User: The target is an ACT domain-containing protein from unclassified Candidatus Micrarchaeota.

Target sequence: MENNTVTVITRDRAGLLSEIASLLAEKGVNIDSISLNIKARNAVIQITTSSLRRAKTVLRAKGFKPLDANVLVVTVKDKAGELARLSARLEDSGVRIKRLHLVSKSGGQAVMAFETSDNARARRLLK

Starting minibinder sequence: MEINIEFVKDKKGFLEIADELKKRFKNDEAYKKVEKIVKEVGKTDSQKVSIKFIKLFEKLEKEQ

The predicted pose of the binder on its target:
Amino acid sequence: MENNTVTVITRDRAGLLSEIASLLAEKGVNIDSISLNIKARNAVIQITTSSLRRAKTVLRAKGFKPLDANVLVVTVKDKAGELARLSARLEDSGVRIKRLHLVSKSGGQAVMAFETSDNARARRLLK
Amino acid sequence: MEINIEFVKDKKGFLEIADELKKRFKNDEAYKKVEKIVKEVGKTDSQKVSIKFIKLFEKLEKEQ
């Protein structure tokens, strides 16, 4: 892992972005950037910081489950074979899947977090 | 919806954030609130100013 990004994926709610930013700042974490992407009622928050280990510790203490990677989060159809199809599409195109995490299932859809060898290319392939 | 906020340390960076918020929300109330935060640049800790912009964004998004 060559980047300094931590990802929090949690149920979306009002004020979440400022809550996380304020928490990290209060505990002395220097934030370089923070982003929010909402997918199927889940908030995907990515924080870039030079204080990665401290950020993770602070987030865990508050009940969040930080991911130690820059992940691609997508919503997929929750039906038999769909994950296998998407995974094969990535592998056939030369994009390796390093880690895969099921974030949530709701309304016939699943939110998945992919750590890949090339997240930018993976994002284009999974559109 | 996707939002990406850089925590900048100089006035130029904060003016760019302010301009982006004005373009996104395009109303007199938003404009006035953004300018209030801009006046704090250089007078308040830069990380606190960034968080104030985040709080303003969240409030304005909720009001749309």
């Amino acid at each position: 892992m060559e980047n300094n990004t931590v990802t929090v994926i949690t149920r979306d709610r009002a004020g979440l972005l400022s809550e996380i930013a304020s928490l990290l700042a209060e505990k002395g974490v220097n934030i370089d950037s923070i982003s929010l992407n909402i997918k199927a009622r889940n908030a995907v928050i990515q924080i870039t910081t030079s204080s990665l280990r401290r950020a993770k510790t602070v987030l865990r203490a508050k009940g969040f489950k930080p991911l130690d990677a820059n992940v691609l989060v997508v919503t997929v159809k929750d039906k038999a074979g769909e994950l296998a199809r998407l995974s094969a599409r990535l592998e056939d195109s030369g994009v390796r899947i390093k880690r895969l995490h099921l974030v949530s299932k709701s309304g016939g859809q699943a939110v998945m977090a992919f750590e890949t060898s090339d997240n930018a290319r993976a994002r284009r392939l999974l559109k | 919806m996707e939002i990406n906020i850089e925590f900048v340390k100089d006035k130029k960076g904060f003016l760019e954030i302010a301009d982006e918020l004005k373009k996104r929300f395009k109303n007199d109330e938003a404009y006035k609130k953004v300018e209030k935060i801009v006046k704090e640049v250089g007078k308040t800790d830069s990380q606190k100013v960034s968080i104030k912009f985040i709080k303003l964004f969240e409030k304005l998004e909720k009001e749309q």

Reply: All structures and binding effects here are computed, and none has been tested by experiment.

User: What does Glu2→Ala/Phe7→Tyr do to the starting binder?

Reply: Predicted affinity decreases sharply. In the starting design, binder Glu2 rests against target Asn37, while Phe7, on the binder's first strand, lies against target Ile31 and Ile34 and forms a backbone hydrogen bond with Asp32. The mutant cannot be placed reliably on the target. A tyrosine hydroxyl may suit that hydrophobic patch poorly, but either mutation could be responsible.

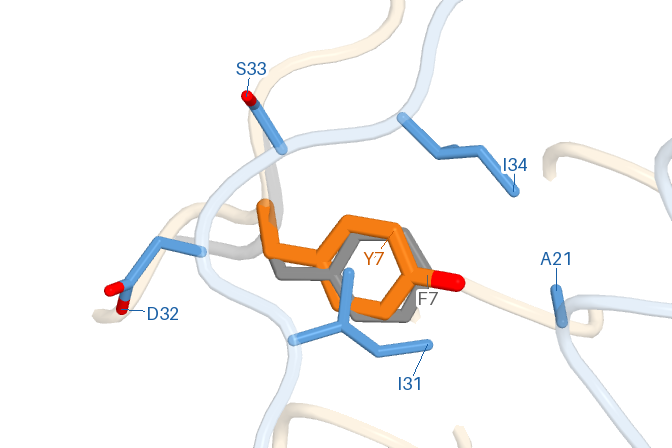
Phe7→Tyr near target Ile31, Asp32 and Ile34, with the old side chain gray, the new one orange and target residues blue. The close-ups each come from a single predicted structure, whose polar contacts are dashed; only those that persist from model to model count as bonds in the text.

User: What about Glu58→Ser?

Reply: Predicted binding is weaker. Glu58, on the binder's third helix, touches target Gly15 and Ser18 and hydrogen bonds to Ser18 and to the backbone of Leu17 and Ser18. These residues begin a target helix, where exposed backbone NH groups welcome a carboxylate. Serine is probably too short to replace it, though the mutant's position is too uncertain to tell.

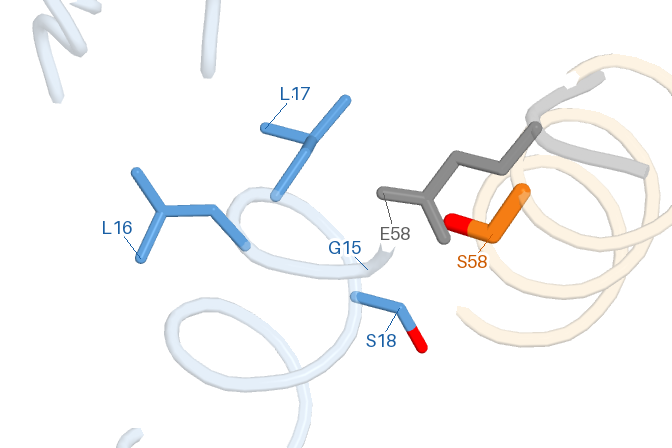
Glu58→Ser beside target Gly15, Leu17 and Ser18.

User: How does Gln47→His fare?

Reply: It is predicted to destabilize the complex greatly. Gln47, earlier in the same binder helix, leans on target Ala25 and hydrogen bonds to the backbone of the loop residues Val29 and Ile31. The mutant has no dependable binding mode. A flexible amide can donate and accept hydrogen bonds at once, and a rigid histidine ring probably cannot match its geometry here.

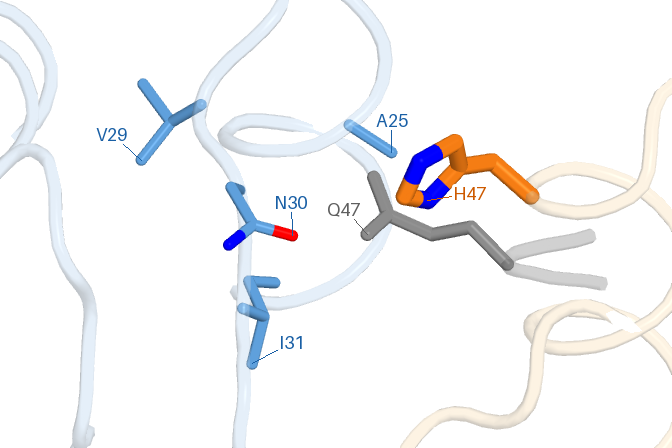
Gln47→His with target Ala25, Val29 and Ile31.

User: And Phe7→Trp/Glu58→Ile?

Reply: Predicted binding is much weaker, and the model leaves the binder's placement unresolved. Tryptophan may crowd the space that Phe7 fills against target Ile31 and Ile34, while isoleucine lacks the carboxylate that bonds to target Leu17 and Ser18. This mutant cannot separate the two effects.

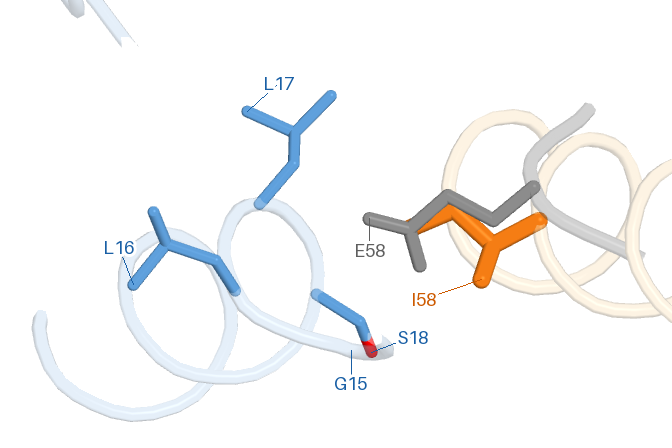
Glu58→Ile near target Gly15, Leu17 and Ser18.

User: What happens with Phe7→Ile alone?

Reply: Predicted affinity decreases. Isoleucine is still hydrophobic, but it is shorter and branched, and may not cover target Ile31 and Ile34 as the flat ring does. No trustworthy arrangement emerges, so this preference for phenylalanine's shape is an inference.

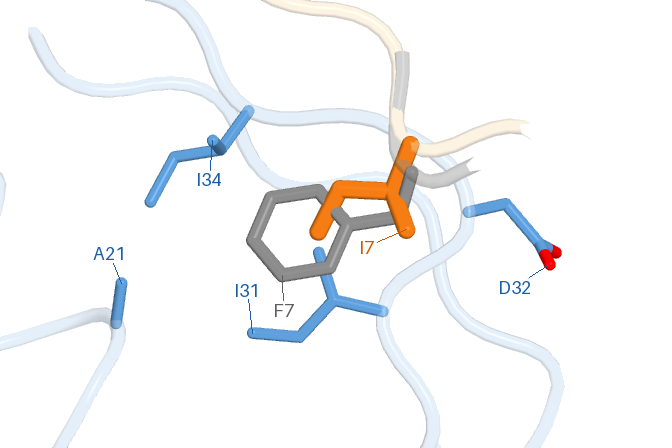
Phe7→Ile next to target Ile31 and Ile34.

User: What is the effect of Glu2→Asn/Glu6→His?

Reply: The pair is predicted to stabilize the complex and becomes the running best. Binder Asn2 keeps the contact with target Asn37 and adds a hydrogen bond to the backbone of Ile38. On the binder strand, Glu6 only grazes target Asp32 and Ser33, whereas His6 settles against Ser33. Removing a negative charge near Asp32 may also help, but neither mutation can be credited alone.

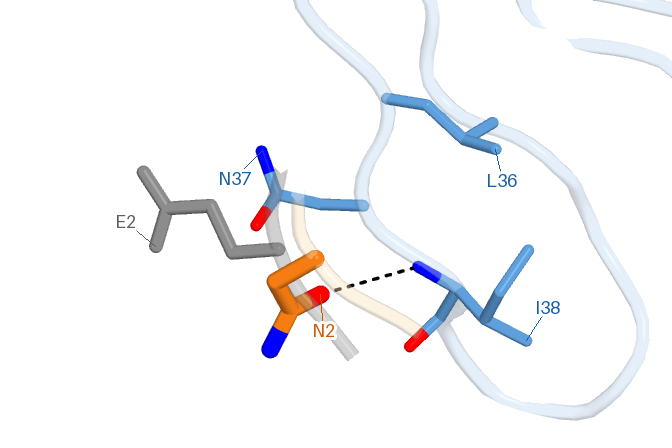
Glu2→Asn alongside target Leu36, Asn37 and Ile38.

User: With those two carried forward, what does Asn4→Ser do?

Reply: Predicted affinity increases, and Ser4 joins the running best. Asn4, in the binder strand, sits against target Ser35, while the smaller serine only brushes Ile34 and Ser35. The contacts do not explain the gain.

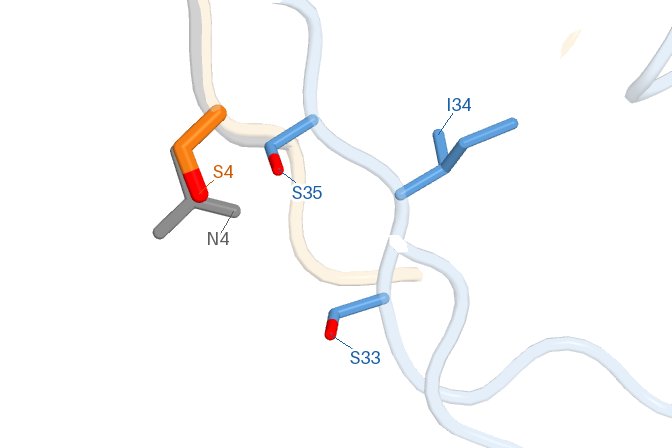
Asn4→Ser opposite target Ile34 and Ser35.

User: How about Ile54→Leu?

Reply: This mutation is predicted to destabilize the complex. Both side chains reach from the binder's third helix to target Leu17 and Ser18, and the mutant even gains contacts, from binder Ile3 to target Leu36 and from Glu58 to Leu17. Those changes do not account for the loss, though leucine's different branching may fit less comfortably.

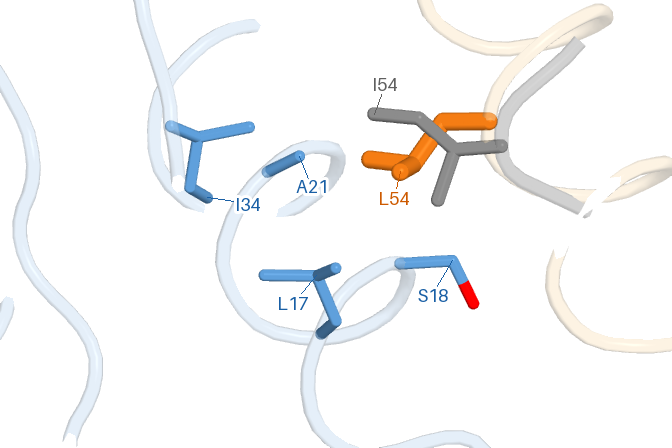
Ile54→Leu facing target Leu17 and Ser18.

User: What does Ile5→Ala change?

Reply: Predicted binding is weaker. The backbone hydrogen bond from this binder strand position to target Ile34 survives, and binder Ile3 gains contact with target Leu17, so no lost contact explains the result. Isoleucine favors strands more than alanine does, and its bulk may help support the binder's strand.

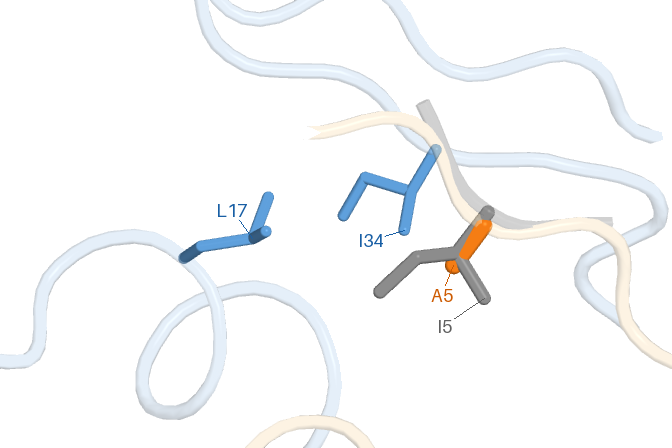
Ile5→Ala near target Leu17 and Ile34.

User: And Ile51→Met?

Reply: Predicted affinity decreases steeply. Ile51, in the binder's third helix, sits against Ala21 on the target helix. The methionine mutant cannot be positioned with confidence. Alanine's small side chain allows the helices to approach closely, and a longer partner may disturb that fit.

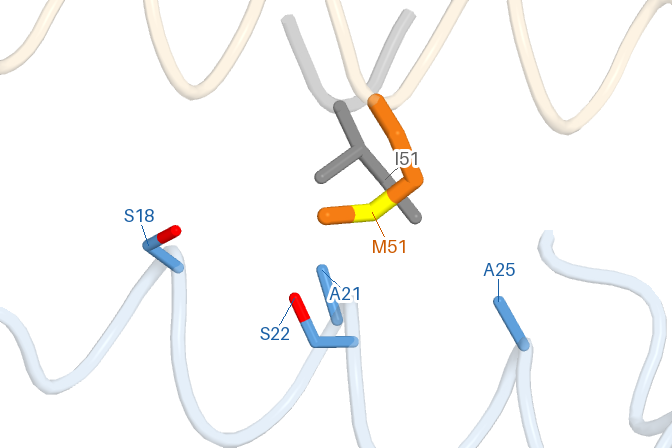
Ile51→Met by target Ser18, Ala21, Ser22 and Ala25.

User: What about Ser50→Pro?

Reply: It is predicted to destabilize the complex severely, with no reliable placement of the binder. Ser50 makes no consistent contact with the target, so the effect is probably indirect. Proline lacks a backbone NH and may distort the binder helix that presents Gln47, Ile51, Ile54 and Glu58.

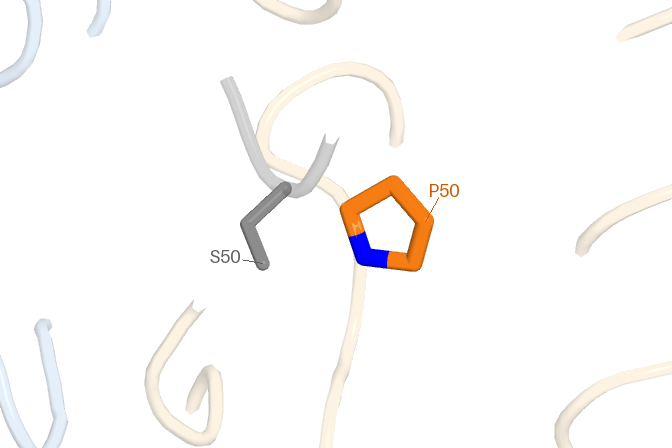
Ser50→Pro, with no target residue near enough to be drawn.

User: How does Ile3→Val compare with the running best?

Reply: Predicted binding is about the same, and Ile3 stays. Both residues form a backbone hydrogen bond from the binder strand to target Leu36. That bond needs no particular side chain, and valine also suits a strand, which may explain the tolerance.

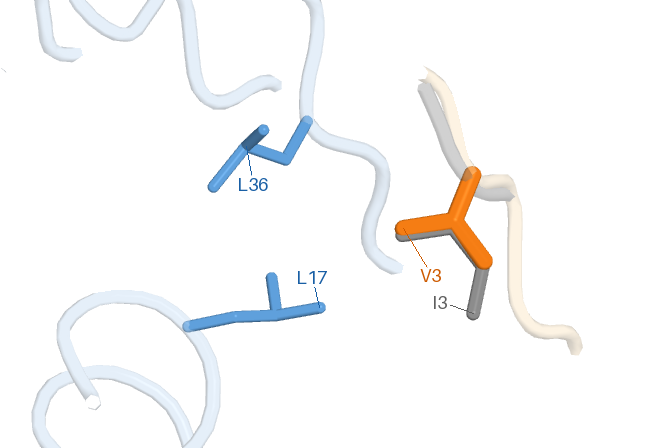
Ile3→Val near target Leu17 and Leu36.

User: What does Ile51→Leu do?

Reply: Predicted binding is far weaker. Leu51 keeps the contact with target Ala21 and also reaches Ala25. Binder Glu58 gains contact with target Leu17, while Lys55 loses Ser18. These modest changes do not clearly explain so large a drop, but together with the methionine result they suggest that this site needs isoleucine's particular shape.

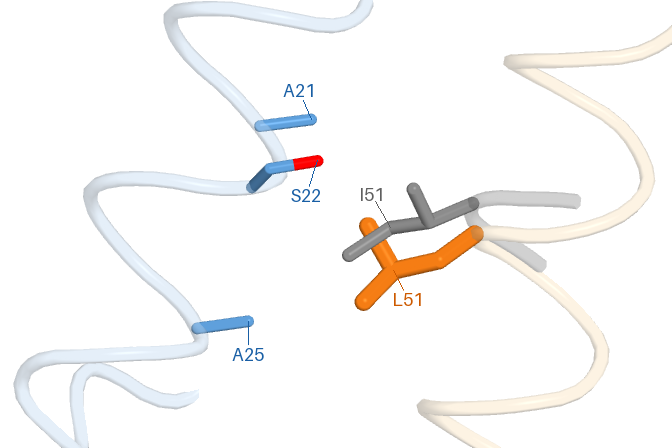
Ile51→Leu against target Ala21, Ser22 and Ala25.

User: And Glu58→Ile by itself?

Reply: Predicted affinity decreases greatly, and the binding mode becomes uncertain. Isoleucine's side chain cannot hydrogen bond to target Leu17 or Ser18. As with serine, losing the carboxylate at the start of the target helix is the likely cause. This mutation is costly even without Phe7→Trp, so the earlier double mutant says little about tryptophan.

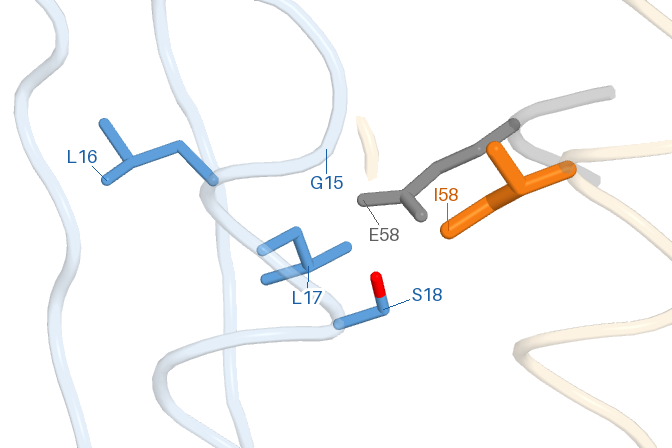
Glu58→Ile at target Gly15, Leu16, Leu17 and Ser18.

User: What happens with Ser4→Glu?

Reply: Predicted affinity is essentially unchanged, so the running best keeps Ser4. Glutamate lies against target Ser35, which serine hardly reaches, but the added contact brings no evident benefit. Since this long side chain is tolerated, small size alone cannot explain serine's advantage over asparagine.

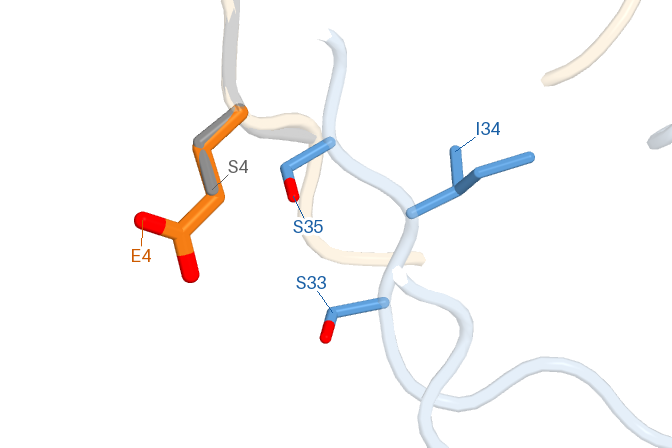
Ser4→Glu across from target Ser33, Ile34 and Ser35.

User: And Ser4→Asp?

Reply: This one is predicted to destabilize the complex. Asp4 also contacts target Ser35, but binder Asn2 loses its hydrogen bond to the backbone of target Ile38. Charge alone is an unlikely cause, given glutamate's result. Aspartate and asparagine both tend to be poor strand formers, which could explain why each trails serine.

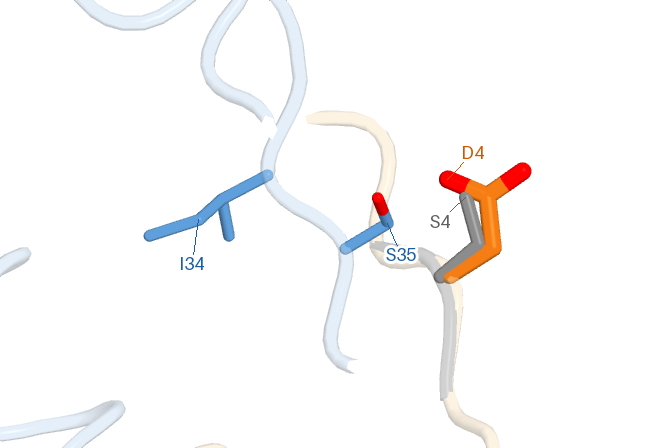
Ser4→Asp beside target Ile34 and Ser35.

User: What is the result of Ile3→Met?

Reply: Predicted binding stays much the same, and the mutation is not carried forward. Met3 preserves the backbone hydrogen bond with target Leu36 and extends to Leu17. As with valine, the strand pairing seems to matter more than the exact hydrophobic side chain.

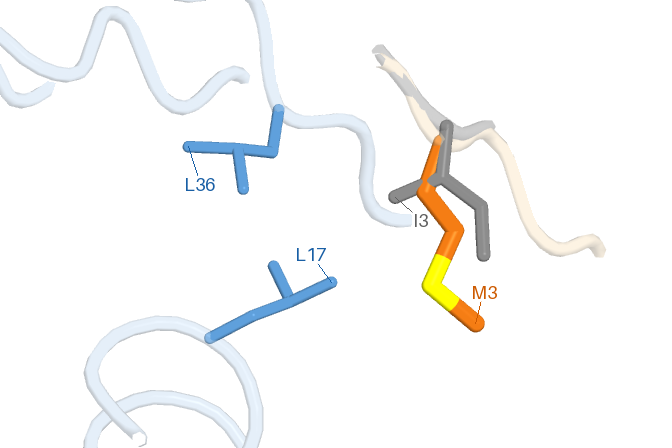
Ile3→Met with target Leu17 and Leu36.

User: How about Ile54→Val?

Reply: The predicted stability of the complex changes little, and Ile54 stays. Valine still touches target Leu17 but no longer Ser18. Binder Asn2 loses its contact with target Asn37 and its bond to Ile38, and Glu58 stops packing against Ser18. Meanwhile, binder Met1 gains a backbone hydrogen bond with Ile38, and Ile3 gains contact with Leu17 and Leu36, so these changes may cancel out. Valine shares isoleucine's branching next to the backbone, which may be why it is tolerated where leucine is not.

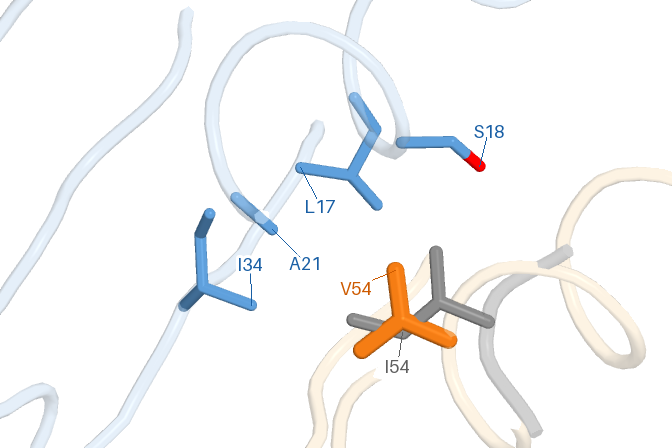
Ile54→Val facing target Leu17 and Ser18.

User: What does Ser50→Met do?

Reply: Predicted binding is stronger, making this mutant the running best. Where serine has no lasting contact, Met50 reaches from the binder helix to target Ile31. The binder also shifts: Ile3 trades its backbone bond with target Leu36 for one with Ile38 and packs against that residue, Ser4 hydrogen bonds to target Asn37, and Asn2 lets go of Asn37 and Ile38. Unlike proline, methionine suits a helix, and the gain may reflect both its hydrophobic contact and the new strand alignment.

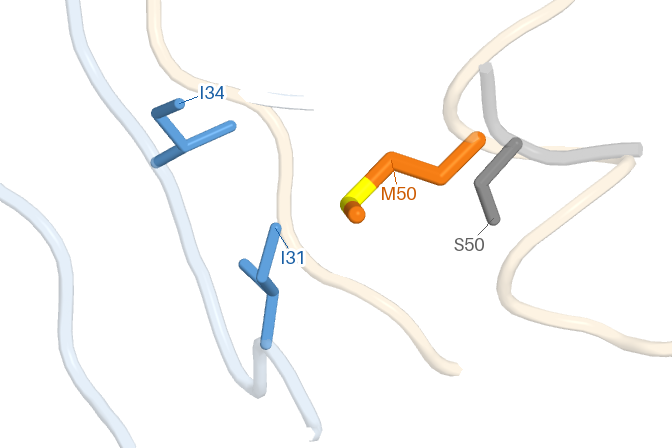
Ser50→Met near target Ile31 and Ile34.

User: Which design is best overall?

Reply: It is the one carrying Glu2→Asn/Asn4→Ser/Glu6→His/Ser50→Met. Its predicted binding is far stronger than the starting design's, and its interface is modeled with confidence.

Final sequence: MNISIHFVKDKKGFLEIADELKKRFKNDEAYKKVEKIVKEVGKTDSQKVMIKFIKLFEKLEKEQ

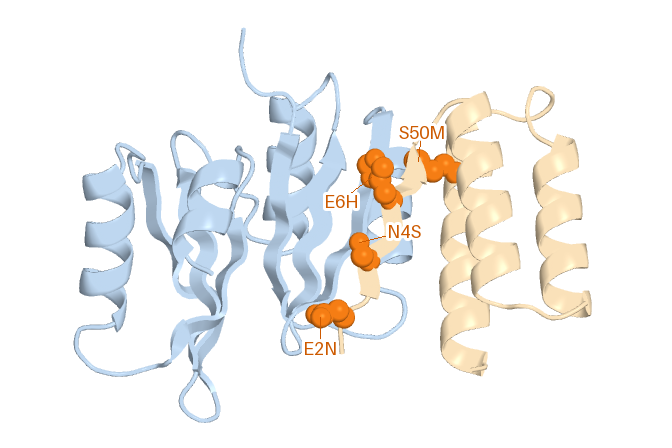
The whole final complex, with the target pale blue, the binder pale orange and side chains that differ from the start as orange spheres.

User: What does this target want from a binder?

Reply: The predictions favor a strand paired with the target's exposed strand edge, together with a helix lying along the target's helix. In the final model, binder Ile3, Ile5, Phe7 and Lys9 form backbone hydrogen bonds with target Ile38, Leu36, Ile34 and Asp32, respectively, a register shifted by two residues from the start. Phe7 now packs against target Leu17 and Ile34, His6 meets Ser35, and Lys9 also bonds to Asn30 and the Ile31 backbone.

The side-chain preferences along the strand come from before that shift. They favor phenylalanine at binder position 7, isoleucine over alanine at 5, and serine or glutamate over asparagine or aspartate at 4. Position 3 accepts isoleucine, valine or methionine.

On the binder helix, the predictions favor polar anchors at either end of the contact: the Gln47 amide for the target's Val29 and Ile31 backbone, and the Glu58 carboxylate for Leu17 and Ser18. Between them they favor methionine at 50 against target Ile31, isoleucine at 51 against Ala21, and isoleucine or valine at 54 against Leu17, with Lys55 beside Ser18. They argue against replacing either anchor, putting proline in this helix, or using leucine or methionine at 51 or leucine at 54, even where the swap adds contacts.